# Substitutions in a minibinder against a Prunus pectinesterase inhibitor domain-containing protein

The target is a pectinesterase inhibitor domain-containing protein from Prunus: MDHCMSHTLCSDVKGLARIALDQTLTNSVDTQARIVRLFNETSDEYIRKGLGTCKDEYDLGVGKITEATQNVILSHFVDARNDVADEVNTCEESFSRGGRWRQSPLTDRNNVIVRFAKFTGEIIAFLVECCNCKLCLWLDHN

The starting minibinder: MSKDNEKFIKDLIKVAVRFAEKSSKKNPRAAKLIQKILDFFIELAEKELDDDFKKYIEKLLKKFK

Computed backbone of the complex, before any changes:
């Protein structure tokens, strides 16, 4: 049951996680820039309020991705999994508030972030399950 | 898919192939992770990339057998 993968295999999976986190961060930062541009280009008050919520959500998400990356580097895999799994983003829904519906201008971006975050979380879950092995090896000898 | 996304996929495939070559084909946990990576690339190729990139991804992934 407590089979741990070799150090070299786990190093490869850490590499996979870092590549996925880096791309998720890049996509999130690109979306932050798009939010600012859209806010400056639009006069519709309801769209601007939704974009404000999106700005807050993506700022928080960038922070969580950054924490997850540091935790993967340090092999704190449970913390990294929690960073990615604790992501709550209400950006898409913010354009339906107040009784006046607007089409979200960020739906494709939000979907990309969800897909990348989900994939990244799956890689980190593998690290938690198969590469958090110092304790298991220690327990086998004691 | 943008050139930045293309670089991401190439980098990820390189590490994924190295992982697959080192892991035993009898390791069910490794096989499950490889399958998740394959499914993710197929999804990206269908939504973001043209047919030529799909063929490139499929060709690379056959090397895992």
């Amino acid at each position: 049951m407590d089979h741990c993968m070799s150090h070299t295999l786990c190093s490869d999976v850490k590499g996979l996680a870092r590549i996925a986190l880096d791309q998720t961060l890049t996509n999130s930062v690109d979306t932050q820039a798009r939010i600012v541009r859209l806010f400056n280009e639009t006069s519709d008050e309801y769209i601007r309020k939704g974009l404000g919520t999106c700005k807050d959500e993506y700022d928080l998400g960038v922070g969580k991705i950054t924490e997850a990356t540091q935790n993967v580097i340090l092999s704190h895999f449970v913390d990294a999994r929690n960073d990615v799994a604790d992501e709550v983003n209400t950006c898409e829904e913010s354009f339906s508030r107040g009784g006046r519906w607007r089409q979200s201008p960020l739906t494709d971006r939000n979907n990309v972030i969800v897909r990348f975050a989900k994939f990244t979380g799956e890689i980190i879950a593998f690290l938690v399950e198969c590469c958090n092995c110092k304790l298991c090896l220690w327990l086998d000898h004691n | 898919m943008s050139k930045d996304n293309e670089k991401f996929i190439k980098d990820l495939i390189k590490v994924a192939v190295r992982f697959a070559e080192k892991s035993s084909k009898k390791n069910p946990r490794a096989a499950k992770l490889i399958q998740k990576i394959l499914d993710f690339f197929i999804e990206l190729a269908e939504k973001e990339l043209d047919d030529d990139f799909k063929k490139y991804i499929e060709k690379l992934l056959k090397k895992f057998k």

Every structure and binding outcome here comes from prediction and scoring, with nothing measured.

## N5R, K26D and K59E

Q: What happens when the binder takes three charge changes, N5R, K26D and K59E?

A: Together they are predicted to be neutral, so the starting design remains the parent, our running best. N5 grazes target Q23, whereas arginine rests against target F116. Binder positions 26 and 59 make no lasting contact either way.

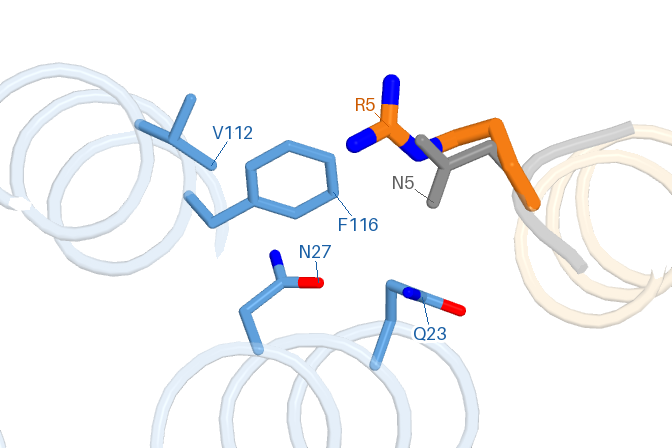
N5R with target Q23 and F116; the old side chain is gray, the new one orange and target residues blue. Throughout, dashed lines are the polar contacts of just the one model drawn; the discussion ignores those that don't recur across predictions.

## R29L, L33S and F40I

Q: How does the binder's second helix respond to R29L, L33S and F40I?

A: This design is expected to be a far weaker binder, and cannot be placed reliably on the target. In the parent, R29 meets target C130, L33 meets V13, I123 and F126, and F40 meets F116 and F119. Shrinking two hydrophobic side chains may be responsible, but their effects are not separated.

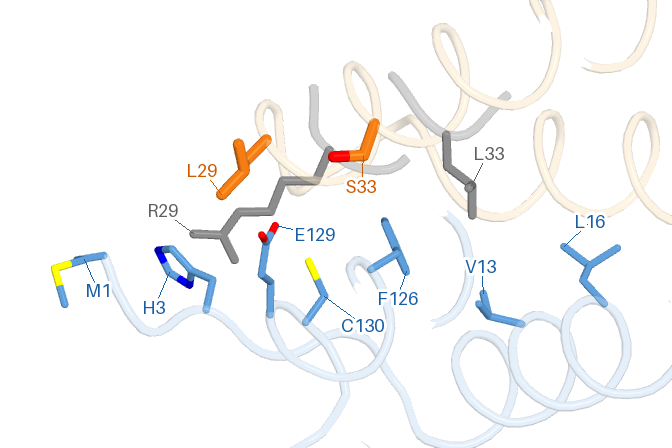
L33S and R29L overlaid on the parent's pose, with target V13, F126 and C130.

## L33E

Q: And L33E alone?

A: It is predicted to be strongly deleterious, leaving no dependable binding mode. Glutamate would put a charge among target V13, I123 and F126, where leucine fits, and shedding its water there is probably costly.

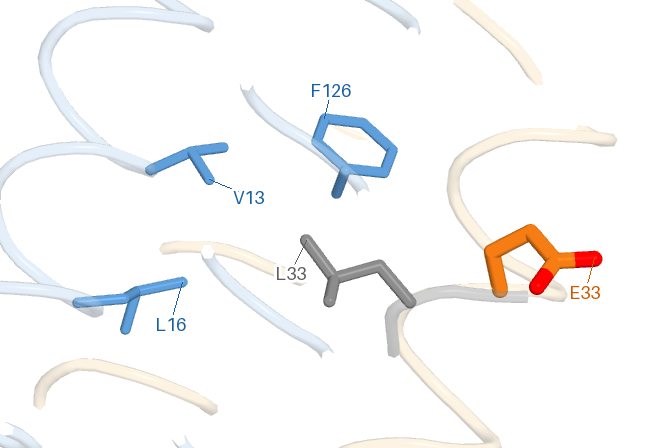
L33E overlaid on the parent's pose, with target V13, L16 and F126.

## K47E

Q: What does reversing a charge with K47E do?

A: The design is level with the parent by the score and is not kept. Lysine sits near the like charge of target R115, while glutamate forms a salt bridge with it, and binder F40 also reaches R115. Water may compete well enough to cancel the benefit of pairing.

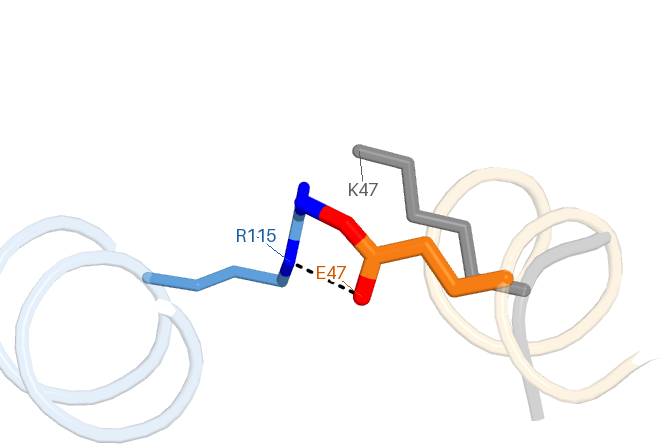
K47E beside target R115.

## D11M, A16V and R29Q

Q: What follows from D11M, A16V and R29Q?

A: They are predicted to destabilize the complex greatly. Methionine extends D11's contact with target I19 to G15 and L16, and glutamine adds target F126 to R29's contact with C130. Valine loses only A16's faint touch on target L16. These mostly expanded contacts do not explain the decline.

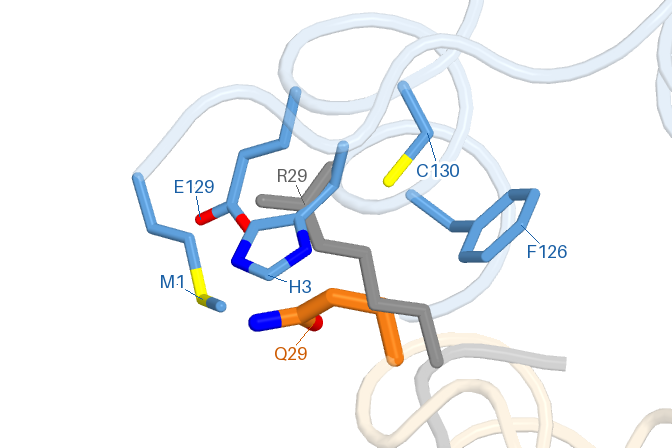
R29Q with target F126, E129 and C130.

## E43S

Q: Does shortening a side chain with E43S matter?

A: It is predicted to be neutral, and the parent stays. Glutamate lies against target R115, which serine hardly reaches, so this contact seems dispensable.

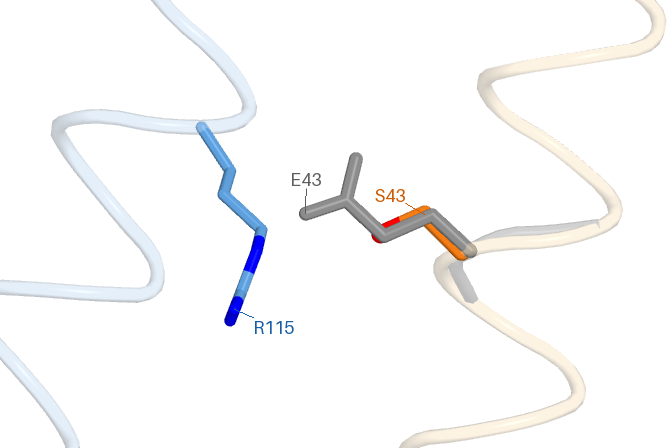
E43S beside target R115.

## L12A, F19Y and K36N

Q: How do L12A, F19Y and K36N fare?

A: The design is far inferior by the score, with no trustworthy placement. The parent's L12 covers target L16, I19 and F119; its F19 covers M5, L9, D12 and V13; and its K36 meets E122. Alanine could leave a cavity and tyrosine could bury a hydroxyl, though neither is tested alone.

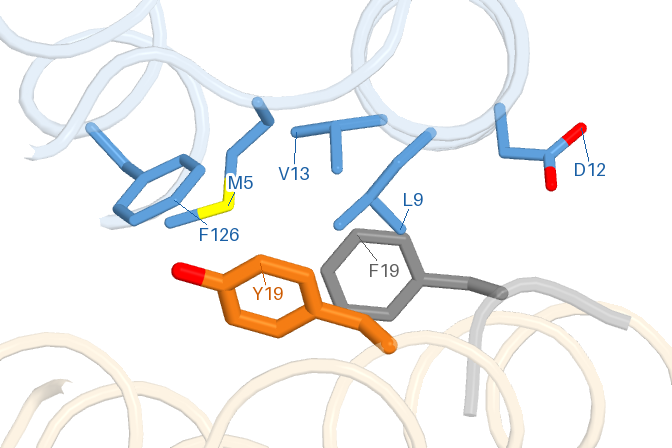
F19Y among target M5, L9, D12, V13 and F126.

## L49G

Q: What about L49G, in a binder loop?

A: It is predicted to be beneficial, and this design becomes the parent. Neither residue contacts the target steadily. Glycine may ease the turn after the second helix. Binder F40 gains contact with target R115, but it also does so in the neutral K47E design, so the contacts leave the gain unexplained.

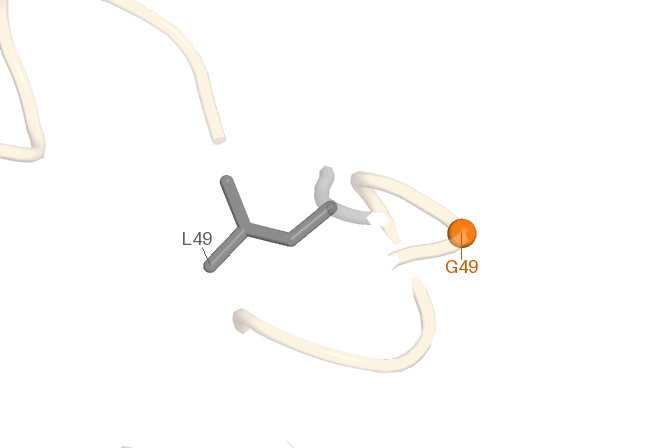
L49G, with no target residue near enough to draw.

## D4N

Q: What comes of removing a charge with D4N?

A: The design is expected to bind about as well as the parent, which is retained. Asparagine relieves a like-charge approach to target D30 but only skims Q23, T26 and N27. The repulsion is probably minor.

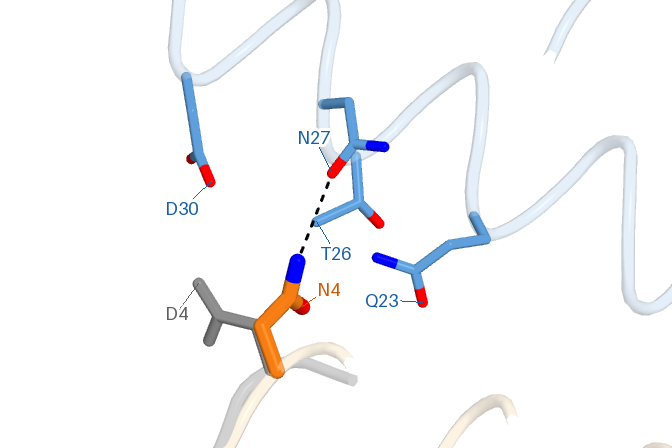
D4N with target Q23, T26, N27 and D30.

## N5R

Q: How does N5R behave by itself in this parent?

A: It is predicted to be deleterious. Light contacts with target Q23 and F116 give way to firmer packing against F116. Meanwhile binder V15 gains target I19, and binder F40 loses target R115. The earlier neutral design with N5R has another parent and two more substitutions, so context may matter.

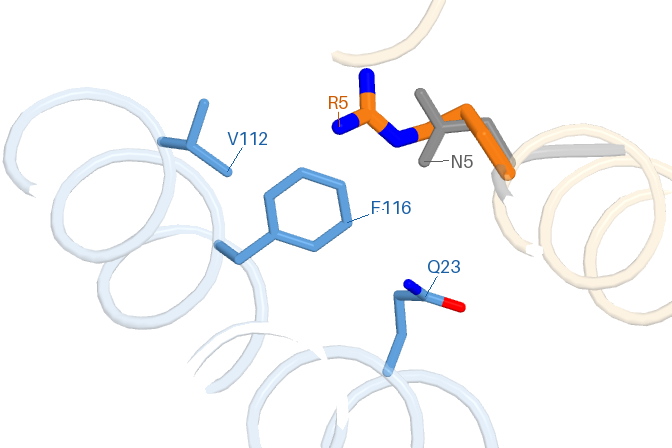
N5R with target Q23, V112 and F116.

## A16P, K36N and L44M

Q: What should we expect from A16P, K36N and L44M?

A: A much weaker binder is predicted, with its position unresolved. In the parent, these three sites respectively graze target L16, meet E122 and lie against F116. Proline is a natural suspect because it removes a backbone hydrogen bond within the first helix, but the others may contribute.

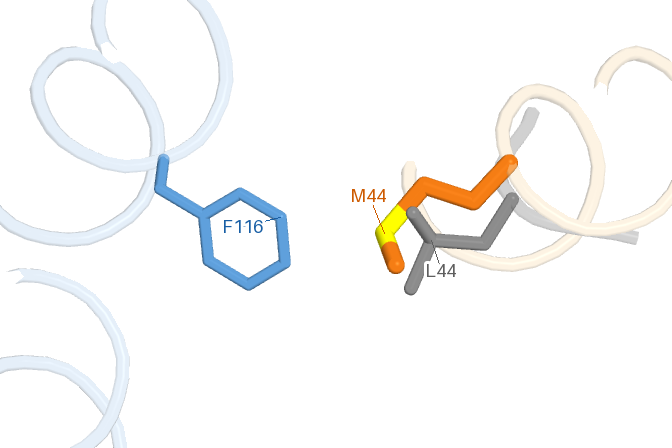
L44M overlaid on the parent's pose, with target F116.

## V15S, L33I and E43K

Q: Where do V15S, L33I and E43K lead?

A: They are predicted to destabilize the complex severely, and no convincing arrangement emerges. Serine may weaken V15's packing against target D12 and L16. Branched isoleucine may fit target V13, I123 and F126 poorly, and lysine replaces E43's salt bridge to target R115 with a potential repulsion.

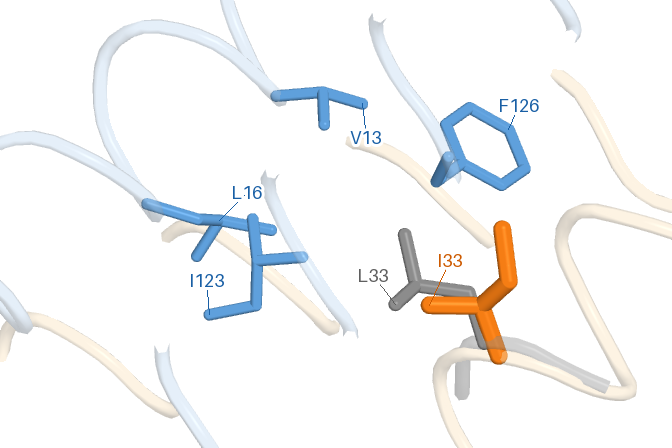
L33I overlaid on the parent's pose, with target V13, I123 and F126.

## R18K

Q: Does exchanging positive residues through R18K change anything?

A: The design ties with the parent by the score and is set aside. Arginine's salt bridge to target D12 dwindles to a glancing contact, suggesting that this bridge is not essential.

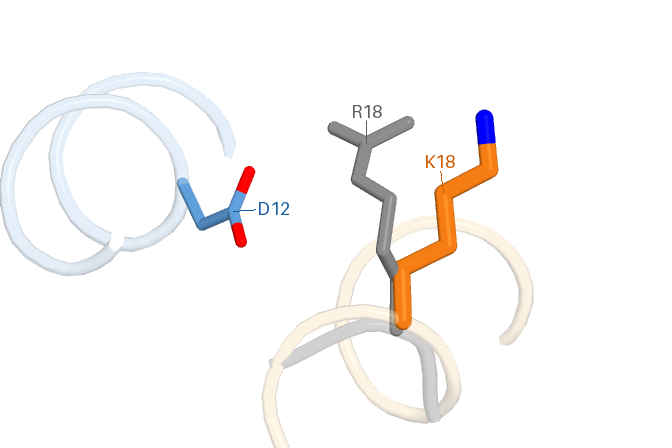
R18K beside target D12.

## N5L

Q: What does the hydrophobic substitution N5L do?

A: Its predicted effect is neutral, so the parent stands. Asparagine brushes target Q23 and F116, and leucine only F116. Binder F40 again loses target R115, so that loss alone is unlikely to explain the N5R result.

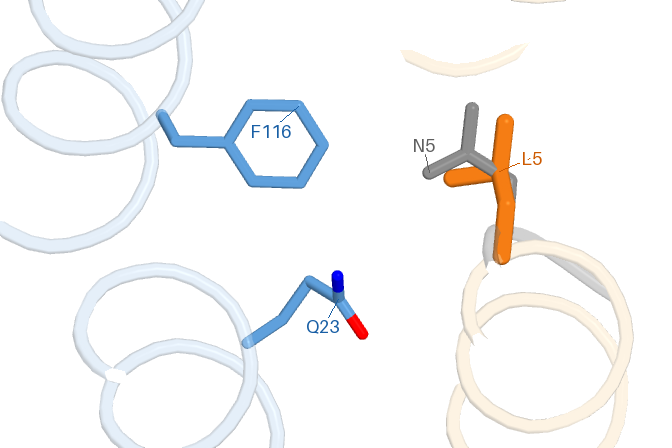
N5L with target Q23 and F116.

## V15D, F19M and R29S

Q: How does the binder respond to V15D, F19M and R29S?

A: The combination is predicted to be highly deleterious. Aspartate gives up V15's packing and introduces a negative charge near target D12. Methionine keeps target L9 and D12 and adds L16, but loses M5, V13 and F126, while serine scarcely reaches C130. Binder K22 and K36 also lose packing. Despite new contacts from binder N27 and A30, the hydrophobic surface seems less well covered.

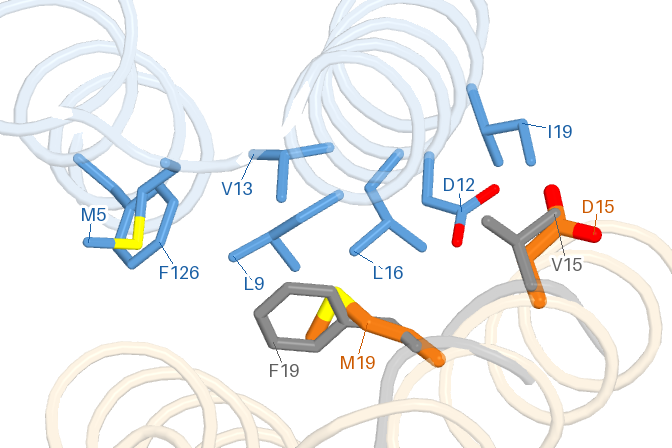
F19M and V15D with target L9, D12, V13, L16 and F126.

## D11E, S23T and L44W

Q: What if three side chains grow, through D11E, S23T and L44W?

A: The design is greatly inferior by the score. The three positions keep their respective contacts with target I19, L9 (faintly) and F116. Binder N5 gains a hydrogen bond to target Q23, and binder V15 loses target D12. Extra bulk might strain the fit, but the contacts offer no clear cause.

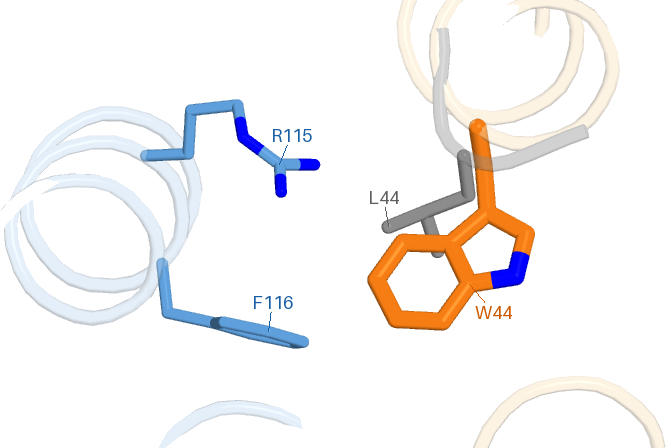
L44W with target R115 and F116.

## S23A, N27S and R29K

Q: What if three side chains shrink, through S23A, N27S and R29K?

A: This design is expected to be a stronger binder and becomes the parent. Alanine settles against target L9, which serine only grazes. Binder position 27 still brushes target M5, and position 29 still meets C130. Elsewhere, binder A30 gains target F126 while binder L44 leaves target F116. Alanine favors helices and suits a leucine neighbor, which may help, but the credit belongs to the set.

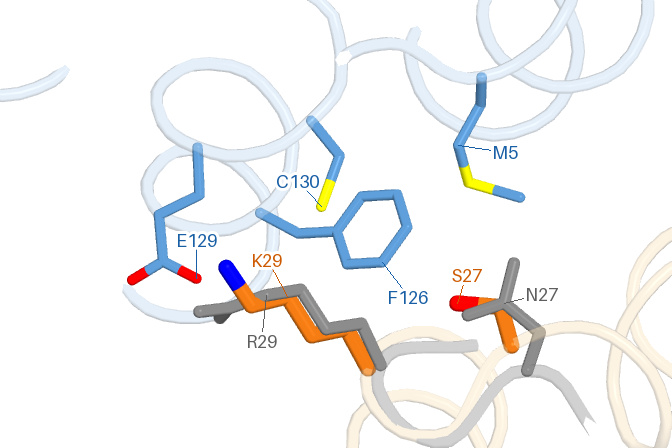
R29K and N27S with target M5, F126, E129 and C130.

## R18Y, F19Y and F40L

Q: What results from R18Y, F19Y and F40L?

A: They are predicted to destabilize the complex sharply, leaving its geometry uncertain. Tyrosine cannot make R18's salt bridge to target D12. F19Y adds a hydroxyl near target L9, V13 and F126, and F40L removes the ring lying against target R115, F116 and F119. Since R18K is tolerated, the phenylalanine substitutions seem likelier causes.

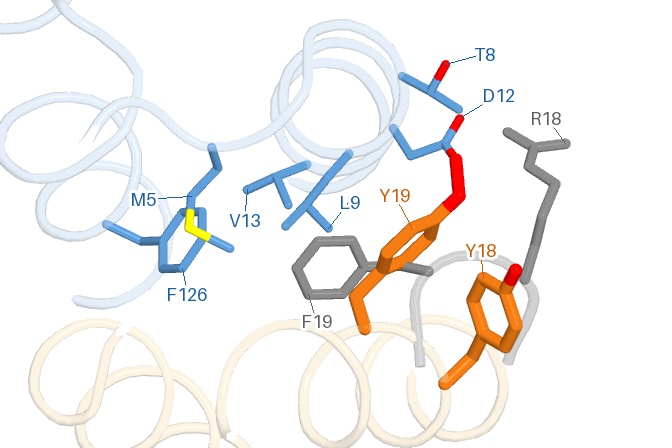
F19Y and R18Y overlaid with target L9, D12, V13 and F126.

## K47V

Q: How does replacing a charge through K47V play out?

A: It is predicted to be neutral and is not carried forward. Valine removes the like charge beside target R115 and hardly touches it. Binder E43 forms a salt bridge to R115, and binder L44 regains target F116. As with K47E, tidier electrostatics here appear to add little.

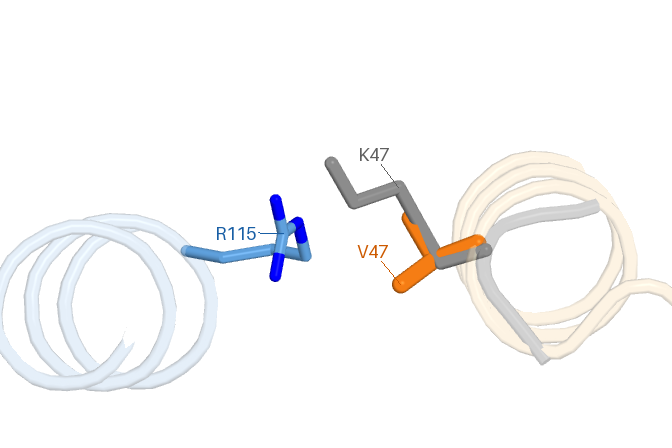
K47V beside target R115.

## The resulting design and the target's preferences

The best design carries S23A, N27S, R29K and L49G, and is far superior to the start by the score, with a confidently predicted interface: MSKDNEKFIKDLIKVAVRFAEKASKKSPKAAKLIQKILDFFIELAEKEGDDDFKKYIEKLLKKFK

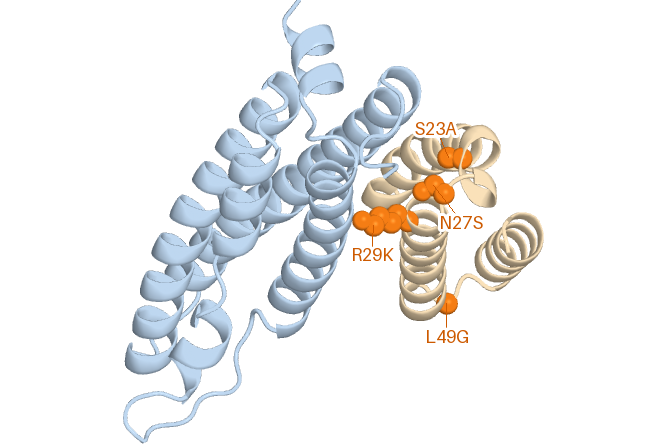
The whole complex, with the target pale blue, the binder pale orange and the substituted side chains as orange spheres.

The predictions favor two binder helices covering a largely hydrophobic target surface. On the first, F8 and L12 lie over target I19 and its neighbors F116 and F119, while V15 and F19 cover target L9, D12, V13 and L16. On the second, L33 meets target V13, I123 and F126, and I37 and F40 meet target F119. These positions appear to want nonpolar side chains, with phenylalanine at 19 and 40. Only L33 is changed alone, however, and F8 and I37 are untested.

Around this core, the predictions favor glycine at binder loop position 49 and the combination of A23, S27 and K29. Binder R18 and K22 pair with target D12, although lysine serves at 18, and adjusting charges near target R115 or D30 brings no predicted gain. They disfavor a negative charge at binder position 33 and, with G49 present, arginine at 5. Less directly, they argue against smaller or more polar core residues, proline within the first helix, and added bulk at several edge positions at once.